# Supplementary Note: Nanobody variants against a carboxymuconolactone decarboxylase-like protein

The target was the carboxymuconolactone decarboxylase-like domain-containing protein from Pseudomonadota, and the binder was a nanobody.

Target sequence: MSRISPLSAPYPQDIQTAFDRIMGPGVPPLVLFSTLAKSERAWRKFMGGSLLDGSVLTLRQRELVINRVCARTGCEYEWGVHVLAFSKAAGLSREDIAETLRYPLNGTHWSADEAALLSTIDSLHDRATLSTAEFELAREHLNEEQILEVLMLAGFYRTVSYIANGLDLPLEKHAARFSAFNPG

Starting nanobody, the first working design: QVQLVESGGGSVQAGGSLRLSCVASGDISDFAILGWFRQAPGKEREGVAALSLIYDSTYYADSVKGRFTVSLDNAKNTVYLQMNSLKPEDTALYYCAARLELLFFSLDPKDFDYWGQGTQVTVSA

A model of the two together, with the target as the first chain:
Amino acid sequence: MSRISPLSAPYPQDIQTAFDRIMGPGVPPLVLFSTLAKSERAWRKFMGGSLLDGSVLTLRQRELVINRVCARTGCEYEWGVHVLAFSKAAGLSREDIAETLRYPLNGTHWSADEAALLSTIDSLHDRATLSTAEFELAREHLNEEQILEVLMLAGFYRTVSYIANGLDLPLEKHAARFSAFNPG
Amino acid sequence: QVQLVESGGGSVQAGGSLRLSCVASGDISDFAILGWFRQAPGKEREGVAALSLIYDSTYYADSVKGRFTVSLDNAKNTVYLQMNSLKPEDTALYYCAARLELLFFSLDPKDFDYWGQGTQVTVSA
Repeated sequence: MSRISPLSAPYPQDIQTAFDRIMGPGVPPLVLFSTLAKSERAWRKFMGGSLLDGSVLTLRQRELVINRVCARTGCEYEWGVHVLAFSKAAGLSREDIAETLRYPLNGTHWSADEAALLSTIDSLHDRATLSTAEFELAREHLNEEQILEVLMLAGFYRTVSYIANGLDLPLEKHAARFSAFNPG
Repeated sequence: QVQLVESGGGSVQAGGSLRLSCVASGDISDFAILGWFRQAPGKEREGVAALSLIYDSTYYADSVKGRFTVSLDNAKNTVYLQMNSLKPEDTALYYCAARLELLFFSLDPKDFDYWGQGTQVTVSA
């Protein structure tokens, strides 16, 4: 049960319009959205900070970063929504999705560039920084603009993890589950 | 290599009915949204109807609400557009389209990933 009750229908007109643009007419908003909508300021800052239009990373790179952040924070809510909403478009196989959950990383699954990307997220999760060697490894595969985007995505989805985990948001009905991809 | 193939177009008098079909070469359940678009001569392509495969919800343009119905047959890998009470202004080339992403709803053609070749619908006065 969510620790903050989500905003209920009927919604203020501007909120309903925003929900319709994200979900489509007649589709209920995600609990994350209706919870954030309890505060106009929280909602506005959340929507204004989105990096889902990121052109400097491929969709696959973006979703690997997001999925890994959520995997490392234990945020099944957001991991599951992103797997549902974007994995097919991002070209993530079922094996790719399962391997975002594995810690430590499976070095035989990921290409060198993707292993560098995912290990960057692990370093940020564990220590909130990169060593000189870790930064140089990332730079072998990513330019400066891309690294900035990776860092910003990691931070943004850690914030999302705090909201979803900290407020004990109920999982979305159709979202993917860790247990469906748990190697046992 | 996903392919979408429309059929069922033709000529009909105003007030008549047609059913368009769109057969997918891959598993149609792999898409998040299936949509029908149309383009009349000299006009831009516009969204007509869409089906969300996850939420089992439908959208219709105001100009076709109550007259058109979108439906899915998973077993035949086919999406249908039933068009009733047709009007001359419904005359257009009709396209089936598929979208992989679920969130950030849009009927903008640029947001759809796969397109059929189109089937002509002509409605006589």

Every statement about structure or binding below comes from computed models and interface scores, not from experiments. Residues are numbered sequentially along each chain, not by an antibody scheme.

## Tyr55 to Arg

The first variant carried a single CDR2 mutation, Tyr55 to Arg. It was predicted to diminish binding severely, and the working design kept its tyrosine. Tyr55 had packed against target residues Met23, Val27 and His174. With arginine there, the model no longer placed the nanobody with confidence, so no replacement contacts can be described. A likely reason is that a charged, flexible side chain is a poor substitute for an aromatic ring beside the nonpolar Met23 and Val27.

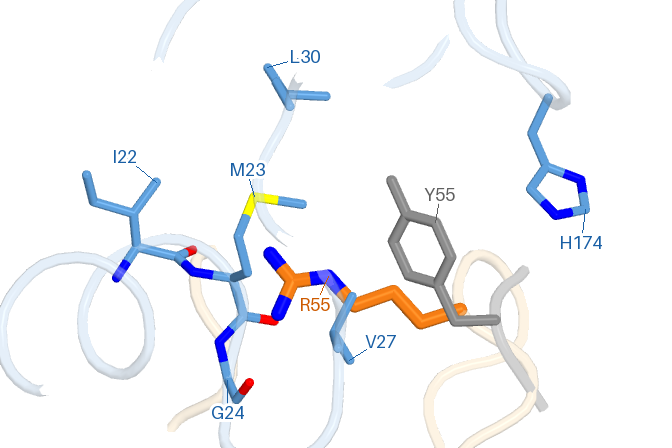
Close-up of Tyr55 to Arg, laid onto the earlier pose, with the old side chain in gray, the new one in orange and target residues, including Met23, Val27 and His174, in blue. Each close-up shows one of several predicted models, with close polar atoms joined by dashes; only those that persist from model to model count as bonds in the text.

## Leu53 to Thr with Tyr55 to Phe

This variant combined two CDR2 mutations, Leu53 to Thr and Tyr55 to Phe. It ranked far lower in the prediction and was not adopted. Leu53 had made no steady contact with the target, whereas Tyr55 packed on target Met23, Val27 and His174. The modelled complex lost its reliable placement. Phenylalanine keeps the ring but loses the hydroxyl, and threonine is smaller and more polar than leucine. Because the changes were made together, the loss cannot be assigned to either.

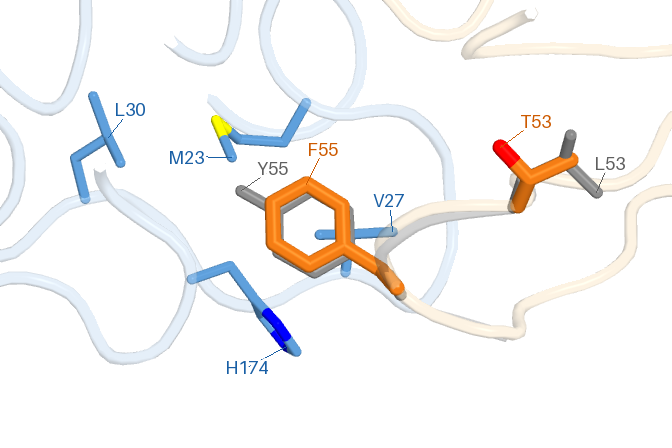
Close-up of Leu53 to Thr and Tyr55 to Phe, laid onto the earlier pose, with target residues Met23, Val27, Leu30 and His174.

## Ser57 to Ala

Here the CDR2 residue Ser57 was changed to Ala. Predicted binding was greatly improved, and Ala57 was carried forward into the working design. The serine had only grazed target Val27; the alanine lightly touched both Pro25 and Val27. The contacts changed little for so large a gain. One plausible contribution is the removal of a polar hydroxyl beside two nonpolar target residues.

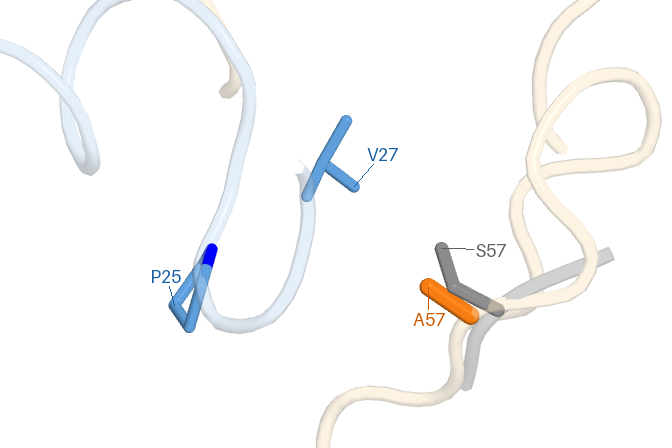
Close-up of Ser57 to Ala, with target residues Pro25 and Val27.

## Ser52 to Asn with Ala57 to Ser

Two CDR2 mutations were tested together: Ser52 to Asn, and Ala57 back to Ser. The variant came out far behind in the prediction, so the working design retained Ser52 and Ala57. Ser52 had no steady target contact, while Ala57 made its light contacts with target Pro25 and Val27. The new model gave no trustworthy arrangement of the two proteins. Restoring the serine hydroxyl may have contributed, but this variant alone could not separate that from the larger, polar asparagine.

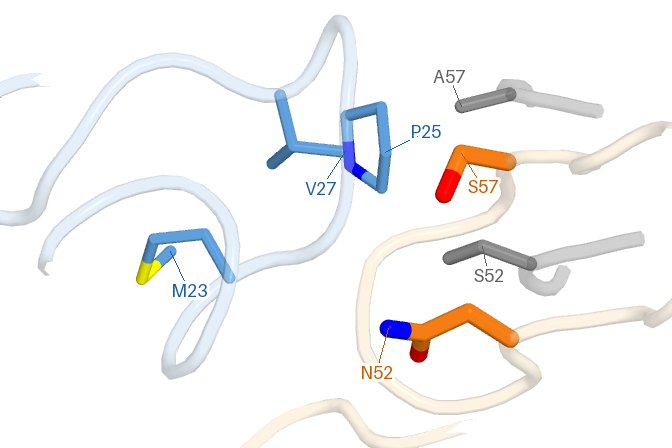
Close-up of Ser52 to Asn and Ala57 to Ser, laid onto the earlier pose, with target residues Met23, Pro25 and Val27.

## Tyr59 to Phe with Leu102 to Thr

This variant paired Tyr59 to Phe in CDR2 with Leu102 to Thr in CDR3. Predicted binding was drastically reduced, and neither mutation was kept. Tyr59 had packed on target Gly24 and Pro25. Leu102 had packed on target Leu84 and Ala85 and shared a backbone-to-backbone hydrogen bond with Ala85. None of these contacts could be confirmed afterwards, because the predicted placement was unreliable. Threonine offers less nonpolar surface than leucine, a possible factor, but the pair leaves the separate effects unresolved.

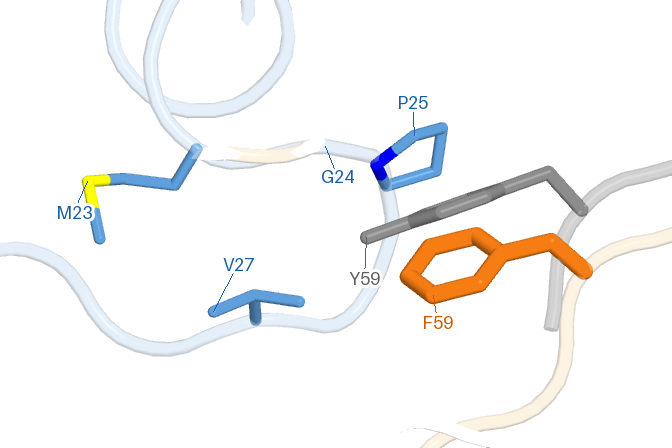
Close-up of Tyr59 to Phe, laid onto the earlier pose, with target residues Met23, Gly24, Pro25 and Val27.

## Ser52 to Asn

Next, Ser52 to Asn was tested alone, with Ala57 in place. It ranked far worse in the prediction, and Ser52 stayed. This showed that asparagine was sufficient for a large predicted loss in this background, even without the return to Ser57. Ser52 had not been in steady contact with the target, and the variant yielded no dependable pose. The contacts therefore do not explain the result, though the added bulk and polarity may have disturbed CDR2.

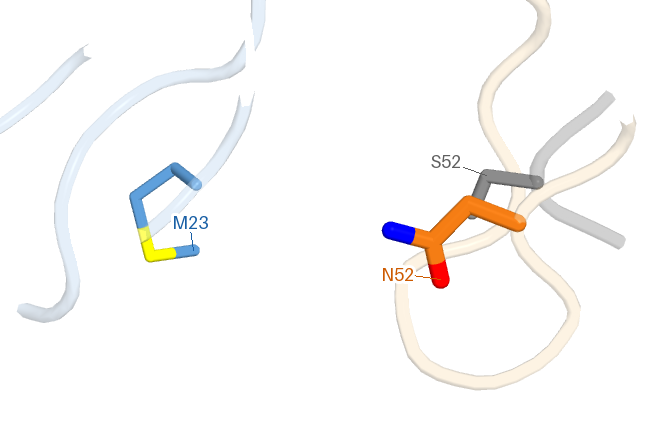
Close-up of Ser52 to Asn, laid onto the earlier pose, with target residue Met23.

## Ser29 to Asp with Phe105 to Trp

This variant joined Ser29 to Asp in CDR1 with Phe105 to Trp in CDR3. It was predicted to diminish binding severely and was set aside. The contacts gave little warning. Ser29 had brushed target Lys88, and Asp29 made a hydrogen bond to Lys88 through its own backbone. Trp105 preserved the backbone hydrogen bonds of Phe105 with target Arg21 and Ile22, as well as its packing on Gly24 and Pro25. The listed contacts do not account for the drop, and it cannot be assigned to either mutation.

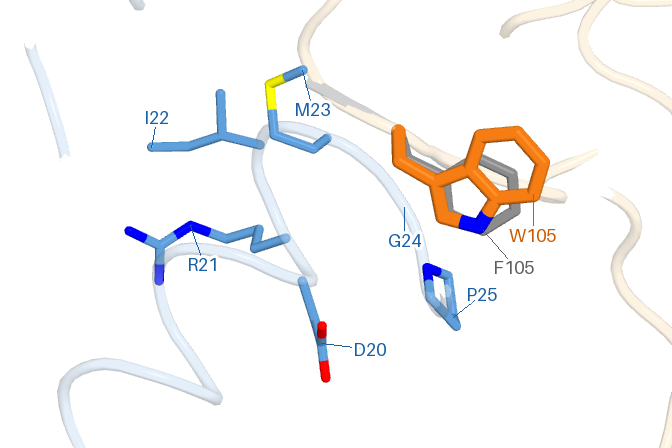
Close-up of Phe105 to Trp, with target residues including Arg21, Ile22, Gly24 and Pro25.

## Leu102 to Lys

A single CDR3 mutation changed Leu102 to Lys. The variant fell far behind in the prediction, and leucine was retained. Leu102 had packed on target Leu84 and Ala85, with a backbone-to-backbone hydrogen bond to Ala85. Once lysine was introduced, the model could not settle the complex confidently. The probable difficulty is that a positive charge replaced a nonpolar side chain next to two nonpolar target residues.

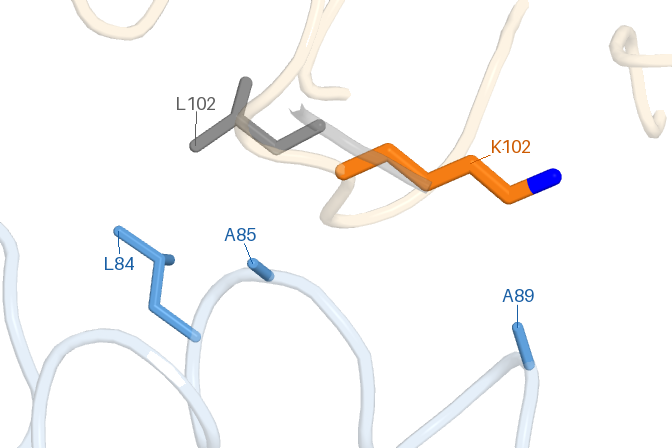
Close-up of Leu102 to Lys, laid onto the earlier pose, with target residues Leu84, Ala85 and Ala89.

## Ser52 to Asn with Leu53 to Ile

Asparagine at position 52 was tested again, this time alongside a neighboring CDR2 mutation, Leu53 to Ile. Together they were predicted to boost binding, and both entered the working design. Asn52 now lightly touched target Met23 and Val27, where Ser52 had made no steady contact. Residue 53 had no steady target contact before or after. Asn52 alone had fared very poorly in the same background, so adding Ile53 changed the predicted outcome. Its role may be indirect, through the shape of the loop; Ile53 without Asn52 was not tested.

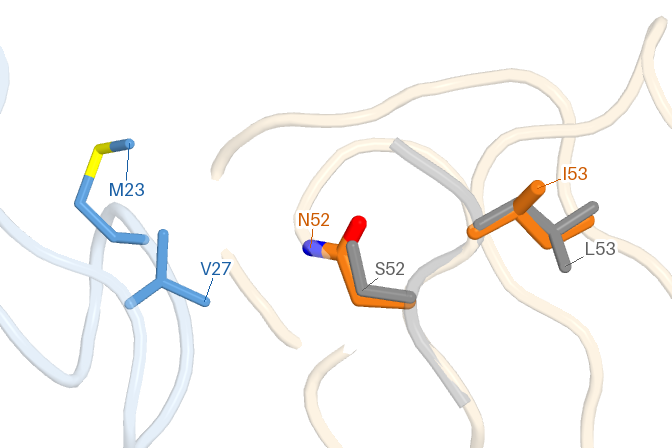
Close-up of Ser52 to Asn and Leu53 to Ile, with target residues Met23 and Val27.

## Asp108 to Lys with Phe112 to Trp

Two mutations were made in the later part of CDR3: Asp108 to Lys and Phe112 to Trp. The variant came out ahead in the prediction, and both were carried forward. Neither position had a steady target contact before the change, and neither gained one. The first mutation reverses a charge and the second enlarges an aromatic side chain, but the contacts do not show how either would help. The gain belongs to the pair.

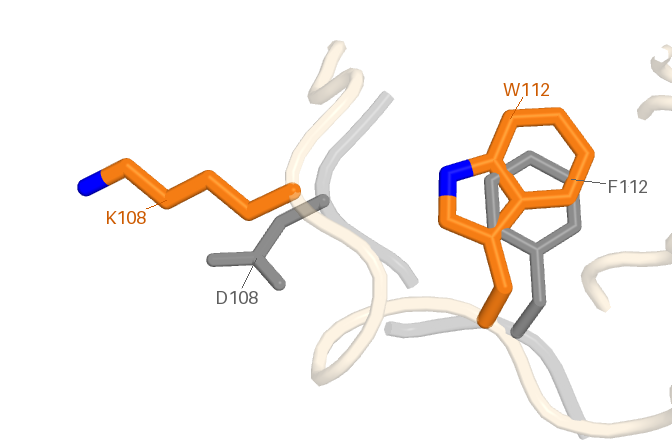
Close-up of Asp108 to Lys and Phe112 to Trp, with no target residue near enough to be drawn.

## Asp30 to Lys

In CDR1, Asp30 was changed to Lys. Predicted binding was essentially unchanged, and the working design kept aspartate. Asp30 had formed a salt bridge with target Lys88, while Lys30 only grazed that residue. Two positive charges would normally repel each other, yet the ranking hardly moved. This suggests that the salt bridge contributed little to the predicted result.

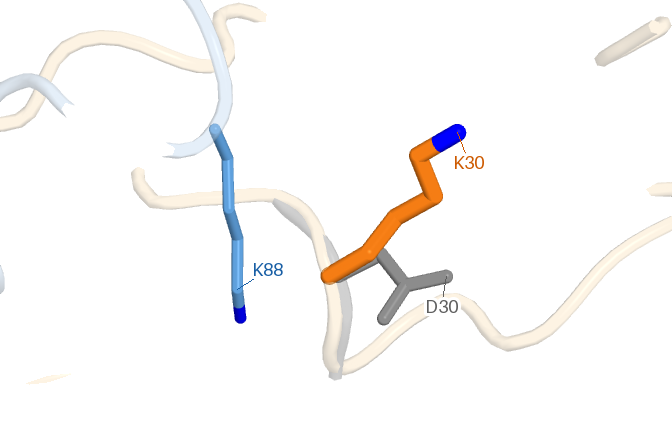
Close-up of Asp30 to Lys, with target residue Lys88.

## Thr58 to Asp

The CDR2 residue Thr58 was replaced by Asp. The variant ranked about level with the working design, which was left as it was. Thr58 had made only slight contact with target Pro25, and Asp58 did the same. With so little contact at stake, even a new negative charge appeared to matter little in the model.

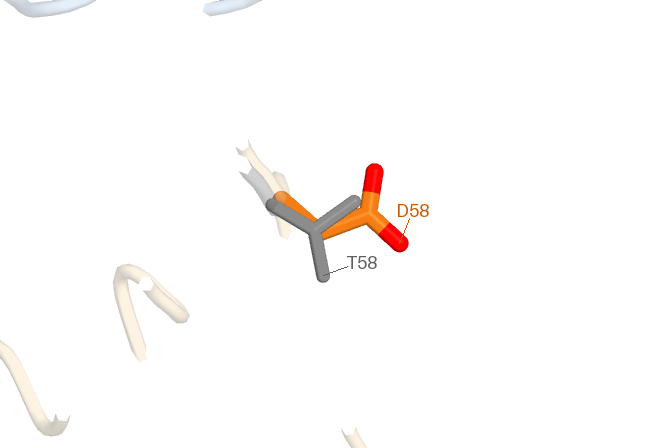
Close-up of Thr58 to Asp, with no target residue near enough to be drawn.

## Phe31 to Val

Another CDR1 mutation changed Phe31 to Val. It left predicted binding much the same, and phenylalanine was retained. Neither side chain made a steady contact with the target. Losing the aromatic ring therefore removed no listed interaction, which fits the flat result.

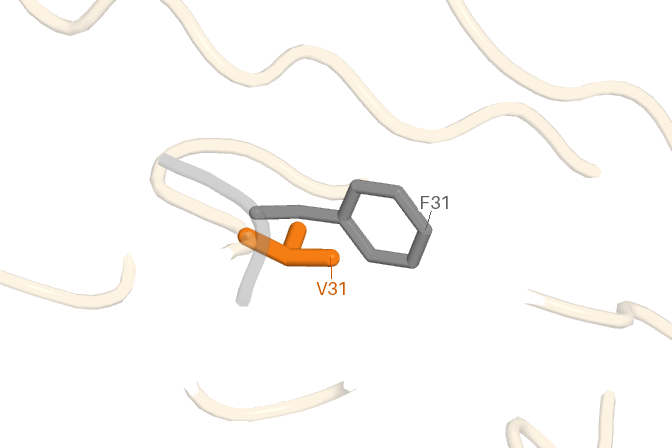
Close-up of Phe31 to Val, with no target residue near enough to be drawn.

## Phe105 to Met

In CDR3, Phe105 was changed to Met. Predicted binding was reduced, and the working design kept Phe105. The phenylalanine had packed on target Gly24 and Pro25 and made a backbone-to-backbone hydrogen bond with Arg21. Met105 had only light contacts with Arg21, Ile22 and Gly24. Methionine is nonpolar but lacks a flat aromatic ring, so it may have covered the glycine and proline less well.

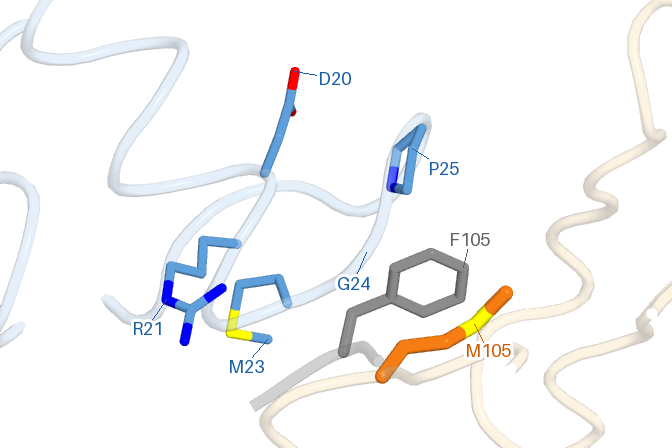
Close-up of Phe105 to Met, with target residues including Arg21, Gly24 and Pro25.

## Ser29 to Tyr with Tyr55 to Ser

This variant combined Ser29 to Tyr in CDR1 with Tyr55 to Ser in CDR2. It ranked far lower in the prediction, and both original residues stayed. Ser29 had lightly touched target Lys88; Tyr29 had no steady contact. At position 55, packing on Met23, Val27 and His174 shrank to a faint contact with Val27. The loss of the large aromatic side chain is a reasonable suspect, although the paired mutations prevent a firm assignment.

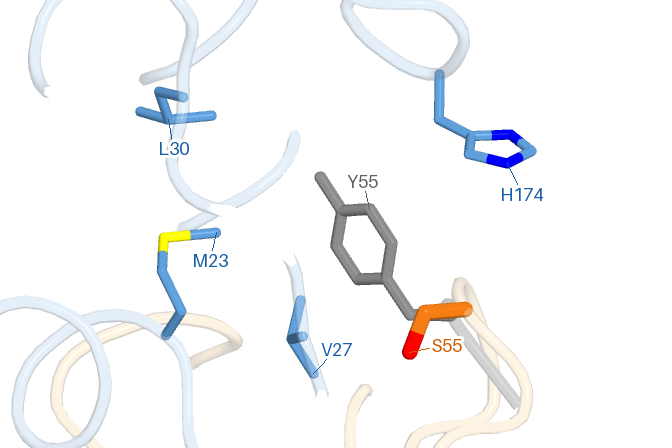
Close-up of Tyr55 to Ser, with target residues Met23, Val27, Leu30 and His174.

## Leu102 to Val

Leu102 was next changed to Val, a smaller nonpolar residue. The variant was predicted to weaken binding, and leucine was kept. Val102 still packed on target Ala85 but lost the packing on Leu84 and the backbone hydrogen bond with Ala85. The shorter side chain probably reached less of the nonpolar surface, so being nonpolar was not enough to match leucine.

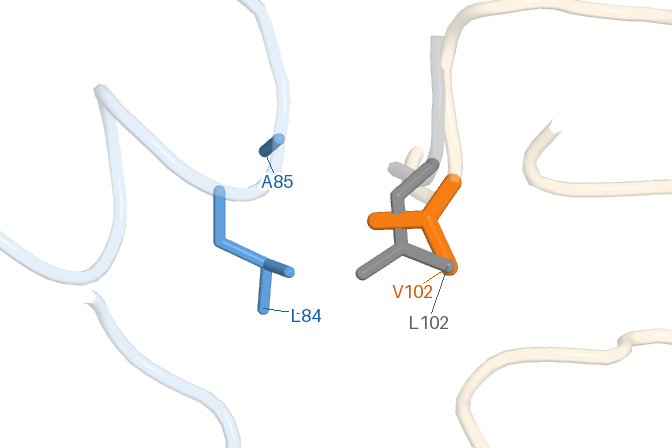
Close-up of Leu102 to Val, with target residues Leu84 and Ala85.

## Leu102 to Ser with Phe104 to Val

Two CDR3 mutations were made together: Leu102 to Ser and Phe104 to Val. The pair came out behind in the prediction and was not adopted. Ser102 kept the backbone hydrogen bond with target Ala85 but lost the packing on Leu84 and Ala85. Phe104 had packed on Ile22, Leu52 and Phe86 and hydrogen-bonded to Ile22 through the backbone; Val104 only skimmed Arg21 and Ile22. Elsewhere, Tyr55 lost its packing on Met23, while Ala57 packed on Gly26 and Phe105 gained a backbone hydrogen bond with Ile22. Reduced nonpolar contact is the likeliest common cause, without a separate share for each mutation.

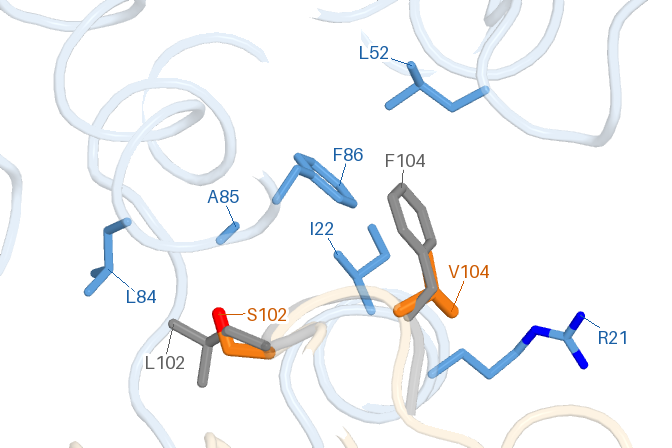
Close-up of Leu102 to Ser and Phe104 to Val, with target residues including Ile22, Leu52, Leu84, Ala85 and Phe86.

## Asp30 to Thr

Finally, Asp30 was changed to Thr. Predicted binding was again nearly unchanged, and aspartate remained. The salt bridge with target Lys88 gave way to a hydrogen bond to Lys88 from the backbone of Thr30. As with lysine at this position, losing the salt bridge carried no clear predicted penalty.

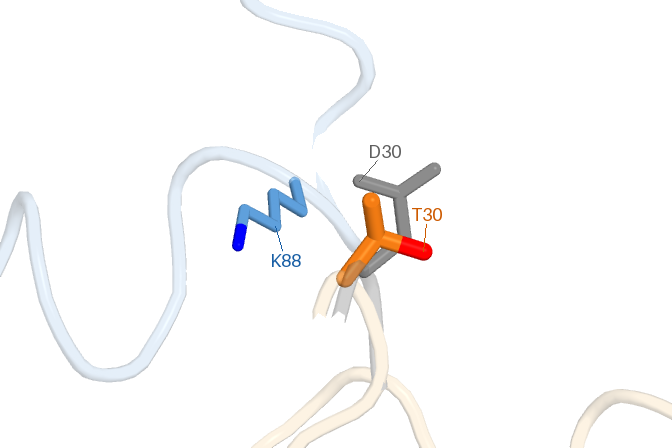
Close-up of Asp30 to Thr, with target residue Lys88.

## The final design

The best-ranked design carried Ser52 to Asn, Leu53 to Ile, Ser57 to Ala, Asp108 to Lys and Phe112 to Trp. Its predicted binding was far better than that of the starting nanobody, and its modelled interface was confident.

Final nanobody sequence: QVQLVESGGGSVQAGGSLRLSCVASGDISDFAILGWFRQAPGKEREGVAALNIIYDATYYADSVKGRFTVSLDNAKNTVYLQMNSLKPEDTALYYCAARLELLFFSLKPKDWDYWGQGTQVTVSA

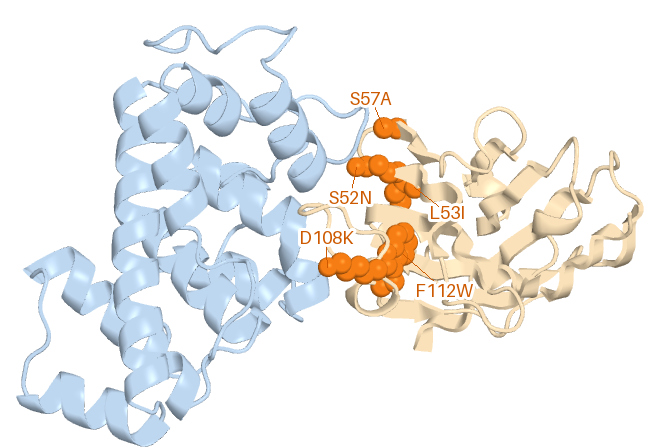
The whole final complex, with the target in pale blue, the nanobody in pale orange and the side chains that differ from the start as orange spheres.

## What this target wants from a binder

The predictions favor a largely nonpolar CDR3 surface. Leucine was the best residue tried at position 102, where it packs on target Leu84 and Ala85. Valine and lysine each lowered the ranking on their own, and threonine and serine did so in pairs. Phe105 is favored over methionine against target Gly24 and Pro25; tryptophan kept those contacts but appeared in a poorly ranked pair. Phe104 fills a nonpolar area formed by Ile22, Leu52 and Phe86, though its replacement was never tested alone.

In CDR2, the predictions favor tyrosine at position 55, facing Met23, Val27 and His174. Arginine is best avoided there, while the evidence against phenylalanine and serine comes from pairs. Small, nonpolar alanine suits position 57, near Pro25 and Val27. Asparagine at position 52 is favored only with isoleucine at 53; next to Leu53 it ranked very poorly.

The edge near target Lys88 appears more forgiving. Aspartate, lysine and threonine at position 30 ranked about equally, so a salt bridge there seems optional. Positions 31 and 58 also tolerated the single changes tried. Lys108 and Trp112 are worth keeping as a pair, although their benefit came without direct target contact and remains unexplained.